A tyrosine sits in the loop that joins a strand to a helix in ribosome hibernation promotion factor from Spirochaetota, with a glutamate as its neighbor. This protein, possibly one domain of a longer chain, was the target for a helical minibinder of 81 residues. All the structures and outcomes described here were computed, and none was measured in an experiment.

Target sequence: MTVRGIRYNPSDETREFLDKKLQKLQFAEGYLHDLDIVMTRETEGQGFHLDAKLHFSWGTIKMVSYDCYELYEGIELLTDKIEATARKEKSKIKEH

Starting binder sequence: SRLEEAREELREFERAARDFERARRARGLPREFARLLQIFAFYIRNLRRAIQDEDTSEAEIRRLRRILRRYRRRLEAILAQ

Co-folded model of the target and the binder:
Amino acid sequence: MTVRGIRYNPSDETREFLDKKLQKLQFAEGYLHDLDIVMTRETEGQGFHLDAKLHFSWGTIKMVSYDCYELYEGIELLTDKIEATARKEKSKIKEH
Amino acid sequence: SRLEEAREELREFERAARDFERARRARGLPREFARLLQIFAFYIRNLRRAIQDEDTSEAEIRRLRRILRRYRRRLEAILAQ
Repeated sequence: MTVRGIRYNPSDETREFLDKKLQKLQFAEGYLHDLDIVMTRETEGQGFHLDAKLHFSWGTIKMVSYDCYELYEGIELLTDKIEATARKEKSKIKEH
Repeated sequence: SRLEEAREELREFERAARDFERARRARGLPREFARLLQIFAFYIRNLRRAIQDEDTSEAEIRRLRRILRRYRRRLEAILAQ
């Protein structure tokens, strides 16, 4: 897993919070190979744009994103979307 | 339906935002009130977009509703002072 910022440097506290929220992805340990997260501070107004790239063991790559005003709220929203996406992609494989 | 409940609550949040803005204009409220109202309006737009997006999960909508209820309570608490 990688976590980086654009116009923002994620603190150790922020990284720990993200890691804590990602614990709900334990169900996907066998097939979600990697997760790349970018936290971009917006240049106009306030807020962040959060990106995640999900790398599945069967080669599929899925990208999800979320806009937020406060970073920790955005992390919760992004990790909800990552979980939903991982579950959806797994169920597509099982239909075959 | 859960989607119709979310739409109804969105309308309630939109109405509350208009009421909060009227209060802000009519009263000398703390700077924090204006900041919280800006955040509240931001998340209202996110919830509206989420309800219209077919790919949005119920978990995302539920979390946005929870966030909005929290900001509404904070704004209401300031008004009650």

The tyrosine is the target's Y69, with Y66, D67 and C68 on the strand before it and a highly charged helix after it. Each mutant carried a single mutation in the binder and was compared with the working design, meaning the best one so far. At first this was the starting sequence, which the calculation could not place on the target with confidence.

R35Y, in the binder's second helix, left the prediction essentially unchanged. Neither the arginine nor the aromatic ring came with a reliable pose, so there were no contacts to compare, and the mutation was not kept.

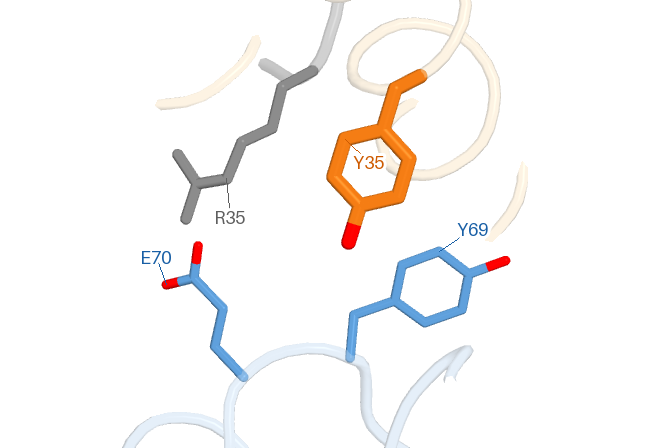
R35Y near the target's Y69 and E70, with the old side chain gray, the new one orange and target residues blue. Here and below, any dashes link polar atoms that lie close in one sampled model; the text counts only contacts that most of the models share.

D55N, in the loop between the binder's second and third helices, was also neutral in silico. It removed a negative charge while preserving the side chain's size, but the binder's placement remained uncertain, and D55 stayed.

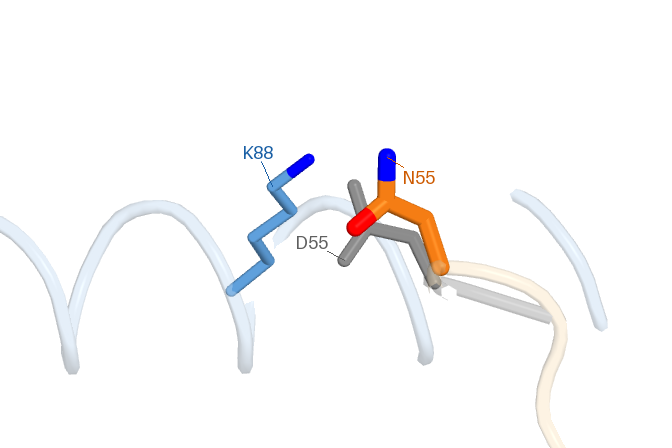
D55N beside the target's K88, with the old binder laid onto the new pose.

I67L, in the third helix, was neither favored nor disfavored by the calculation. Moving the branch point of a hydrophobic side chain is a modest change, and it did not settle the binder onto the target. The isoleucine was retained.

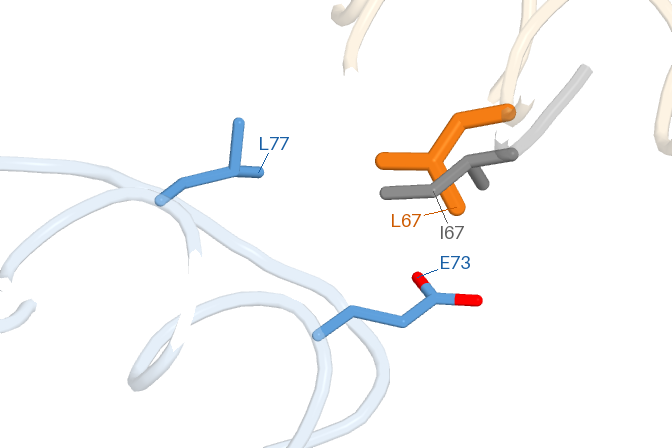
I67L with the target's E73 and L77.

For Q38E, the predicted effect was negligible. The mutation added a negative charge to the second helix with little change in shape, and the complex stayed poorly defined. It was set aside.

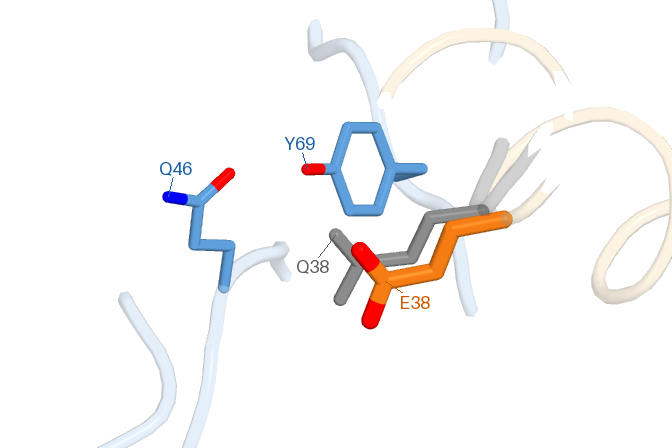
Q38E with the target's Q46 and Y69.

R63Y was predicted to bind worse than the working design. It replaced a flexible, positive side chain on the third helix with a neutral ring. Because neither version docked convincingly, no particular contact could be blamed, and the arginine stayed.

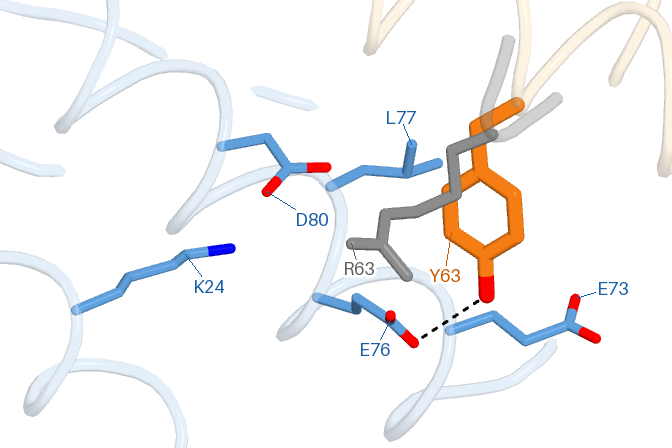
R63Y among the target's K24, E73, E76, L77 and D80.

The I39Q mutant performed about as well as the working design in silico. Where the isoleucine on the second helix had no dependable placement, the glutamine lay against the target's Y69. That contact brought no advantage, and the mutation was dropped.

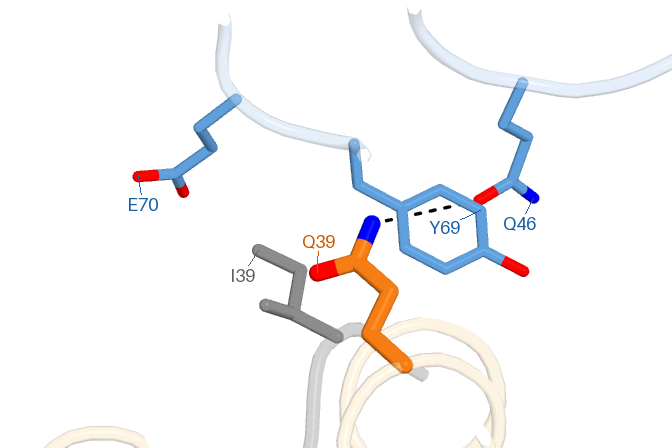
I39Q with the target's Q46, Y69 and E70.

F42Y produced no appreciable predicted gain or loss. The phenylalanine, also on the second helix, had no trustworthy pose, and the tyrosine, with its added hydroxyl, only grazed the target's S65, Y66 and D67. The starting sequence remained the working design.

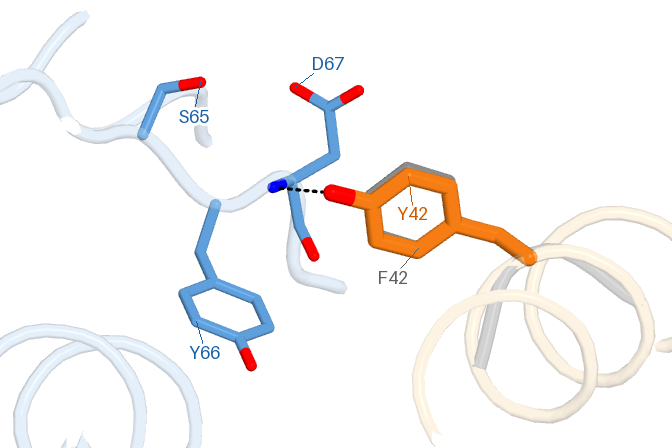
F42Y beside the target's S65, Y66 and D67, with the old binder laid onto the new pose.

N46Q gave a large predicted gain. With asparagine at this position on the second helix, the binder had no settled pose; with glutamine, it formed a hydrogen bond to the backbone of the target's D67. The two side chains end in the same amide, so the extra methylene probably supplied the reach needed to meet the strand. Backbone groups make useful partners because they are held in place, which can help fix a binder's orientation. This mutant became the working design.

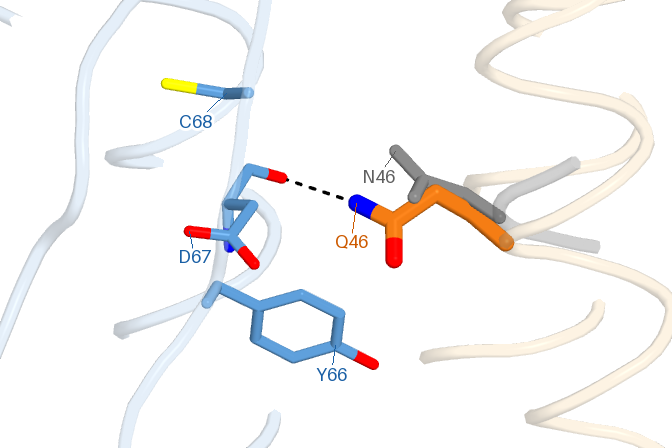
N46Q against the target's Y66, D67 and C68.

F42A outperformed the working design in silico. The phenylalanine had rested on the target's D67 and C68, whereas the alanine touched Y69. Elsewhere, the binder's Q46 now packed against D67, and its E60 gained a salt bridge to the target's K81. Removing the ring may have let the helix sit more snugly against the strand, which would fit the earlier lack of benefit from tyrosine. The mutation was carried forward, making the working design N46Q+F42A.

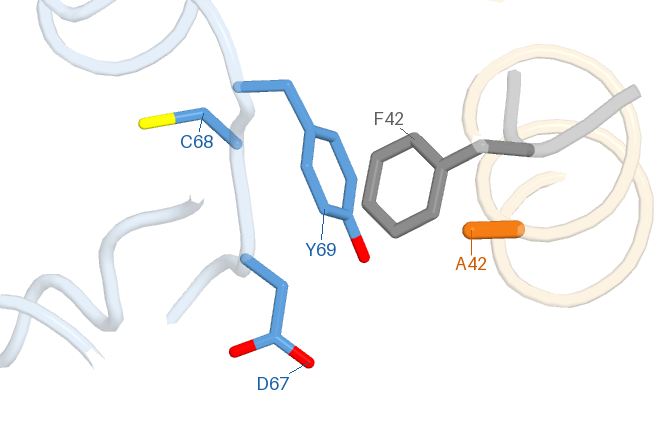
F42A with the target's D67, C68 and Y69.

D55E was disfavored by the calculation. The aspartate in the binder's loop had formed a salt bridge with the target's K88, and the glutamate kept that bridge while also packing against the lysine. However, the bridge from the binder's E60 to the target's K81 disappeared. The longer side chain may have nudged this end of the binder out of position despite carrying the same charge. D55 was kept.

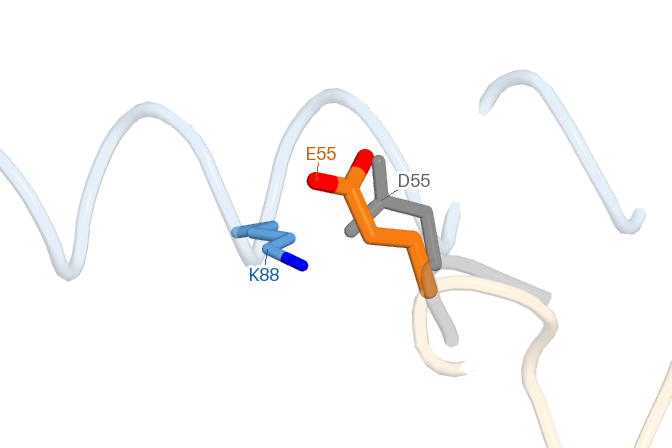
D55E with the target's K88.

R63Y, tried this time on N46Q+F42A, caused a large predicted loss. The arginine had lain across the target's E76, L77 and D80, forming salt bridges with both acids despite the like charge of the target's K24 nearby. With tyrosine, the pose was no longer reliable. A neutral ring cannot replace those charge pairs, which plausibly explains why the mutation fared poorly in both backgrounds. It was again discarded.

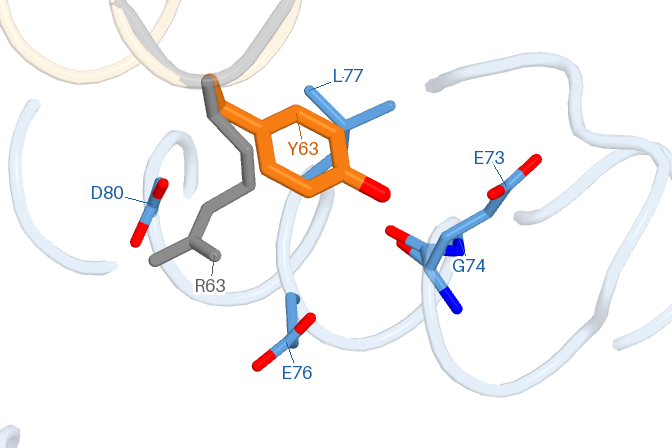
R63Y near the target's E73, E76, L77 and D80, with the mutant laid onto the earlier design's pose.

The Y43R mutant was predicted to bind much worse. On the binder's second helix, the tyrosine had packed against the target's Y69 and E73 and made a hydrogen bond to E73. The arginine left the binder without a convincing placement. Although a positive charge might seem a good match for a glutamate, this spot appeared to need a flat, rigid ring with a polar tip. Y43 stayed.

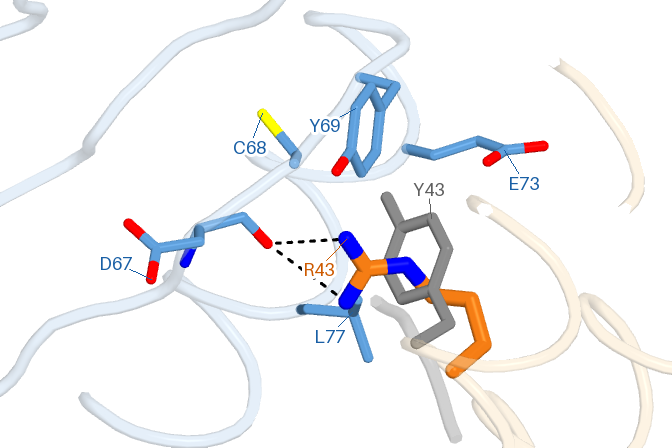
Y43R with the target's D67, C68, Y69, E73 and L77.

For Q46L, the predicted effect was strongly negative. The binder's glutamine had both packed on the target's D67 and hydrogen-bonded to its backbone, whereas leucine, which has no polar group on its side chain, gave no dependable pose. Taken with the asparagine of the starting sequence, this suggested that the position needed both an amide and enough length to deliver it. The glutamine was retained.

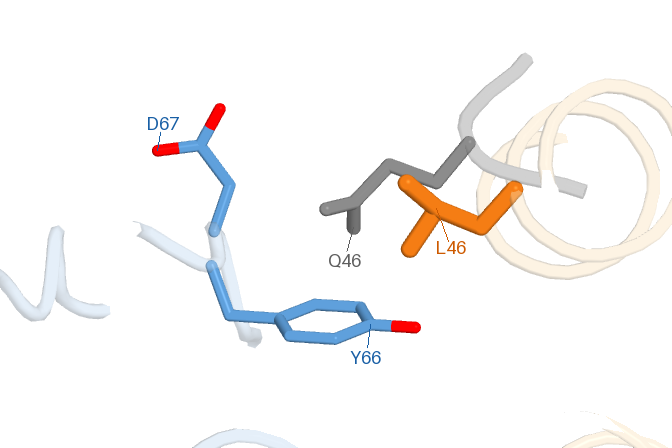
Q46L beside the target's Y66 and D67.

R35H underperformed by a wide margin in silico. The arginine had packed against the target's own Q46, which the shorter histidine only brushed, and the salt bridge between the binder's E60 and the target's K81 was lost. Arginine's reach may have mattered once the binder was docked; tyrosine had made no difference here, but was tried before there was a defined pose. These modest contact changes did not fully explain the size of the drop. R35 stayed.

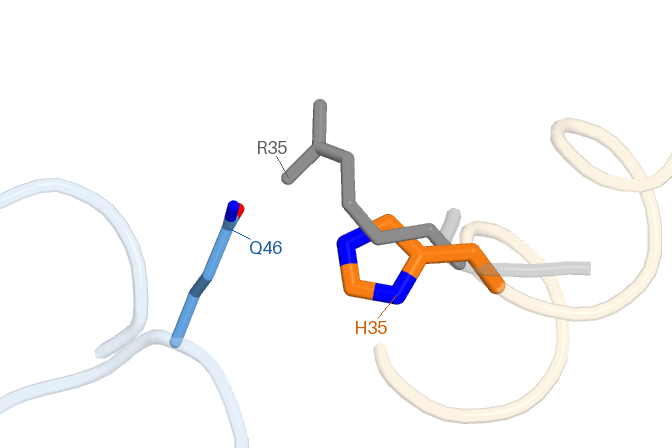
R35H with the target's Q46.

D55Q was strongly disfavored by the calculation. The aspartate's salt bridge to the target's K88 gave way to a glancing touch, and new packing between the binder's L64 and the target's Y66 did not compensate. Glutamate had been longer but still charged, while glutamine was both longer and neutral, so length and charge probably each mattered in the docked binder. The neutral result for D55N had come before there was a settled interface to disrupt. The aspartate was kept.

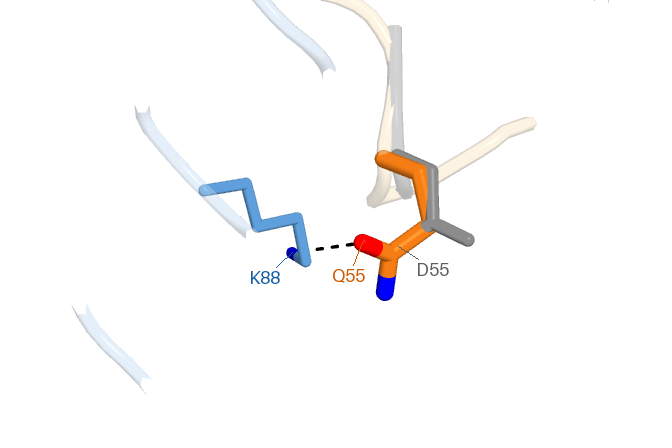
D55Q with the target's K88.

Y71N, in the third helix, led to a large predicted loss. The tyrosine had packed on the target's E73 and hydrogen-bonded to it, and the asparagine preserved only the hydrogen bond. The binder's A42 and Y43 also lost their packing on the target's Y69, although its L36 gained contact with that ring and its R74 formed a salt bridge with E73. The bulk of Y71 therefore seemed to support the arrangement around Y69 in a way that a small polar group could not. The mutation was rejected.

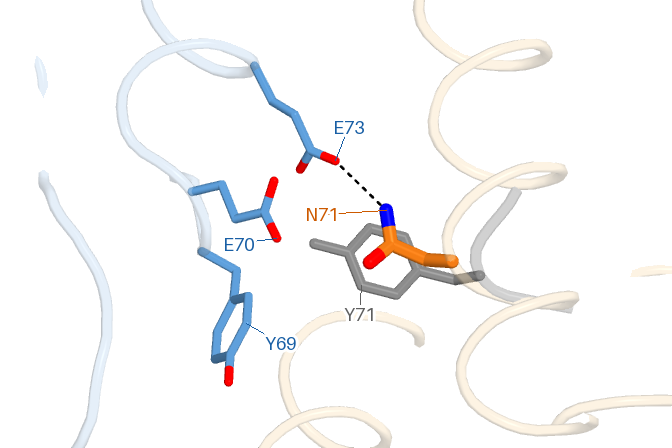
Y71N with the target's Y69, E70 and E73.

With L64H, the binder was predicted to bind far worse. The leucine on the third helix had packed against the target's L77, and the histidine touched both L77 and Y66. The binder's I39, Y43 and Q46 also gained contacts, with the target's Q46, C68 and Y66 respectively, so lost contacts could not explain the result. One possibility is that burying a polar ring against a hydrophobic leucine cost more than the extra packing returned. L64 was retained.

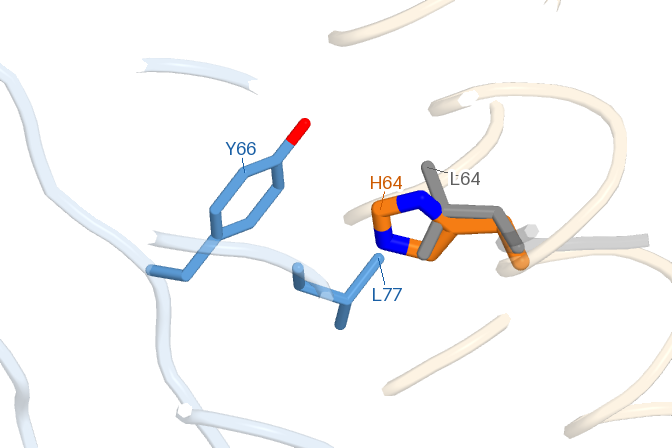
L64H with the target's Y66 and L77.

The predicted effect of I39A was positive. Like the isoleucine, the alanine packed on the target's Y69. Around it, the binder's Y43 gained contact with the target's C68 and its Y71 with Y69, while A42 lost its contact with Y69 and the bridge from E60 to the target's K81 disappeared. A smaller side chain probably gave the binder's tyrosines room to close around the target loop, room that the glutamine tried earlier would not have offered. This mutation was kept.

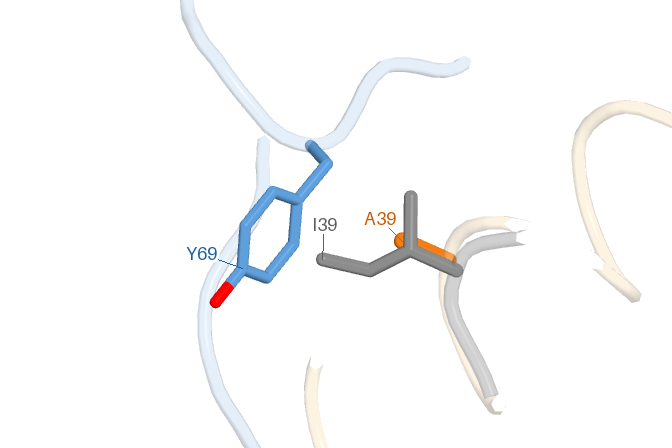
I39A with the target's Y69.

The best design overall was N46Q+F42A+I39A. It far outperformed the starting sequence in silico and had a confidently modelled interface.

Final binder sequence: SRLEEAREELREFERAARDFERARRARGLPREFARLLQAFAAYIRQLRRAIQDEDTSEAEIRRLRRILRRYRRRLEAILAQ

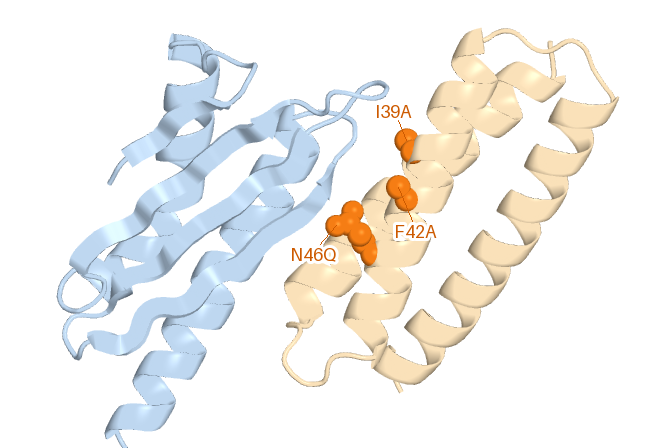
The whole final complex, with the target pale blue, the binder pale orange and the side chains that differ from the start as orange spheres.

Around the target's strand and loop, the predictions favored a glutamine at binder position 46 to reach the backbone of D67, small residues at 39 and 42, and tyrosines at 43 and 71 to pack on Y69 and E73 while hydrogen-bonding to E73. Along the target's helix, they favored an arginine at binder position 63 for E76 and D80, a hydrophobic leucine at 64 for L77, and a short acid at 55 for K88. Arginine was also preferred to histidine at binder position 35.

Other contacts in the final model were less well tested. The binder's I67 packed on the target's E73 and L77, its R70 and R74 paired with E73 and E70 respectively, and its E60 hydrogen-bonded to Y66. The salt bridge from E60 to the target's K81 appeared dispensable, since the best design lacked it.

The changes to avoid, according to the calculations, were removing the amide at binder position 46 or shortening its reach, giving up the rings at 43 or 71, removing the charge at 63, lengthening the side chain at 55 with or without its charge, and putting a polar ring at 64. Extra bulk at 39 and 42 was also disfavored: beside the target's Y69, the predictions preferred a binder that left room for its own tyrosines to pack.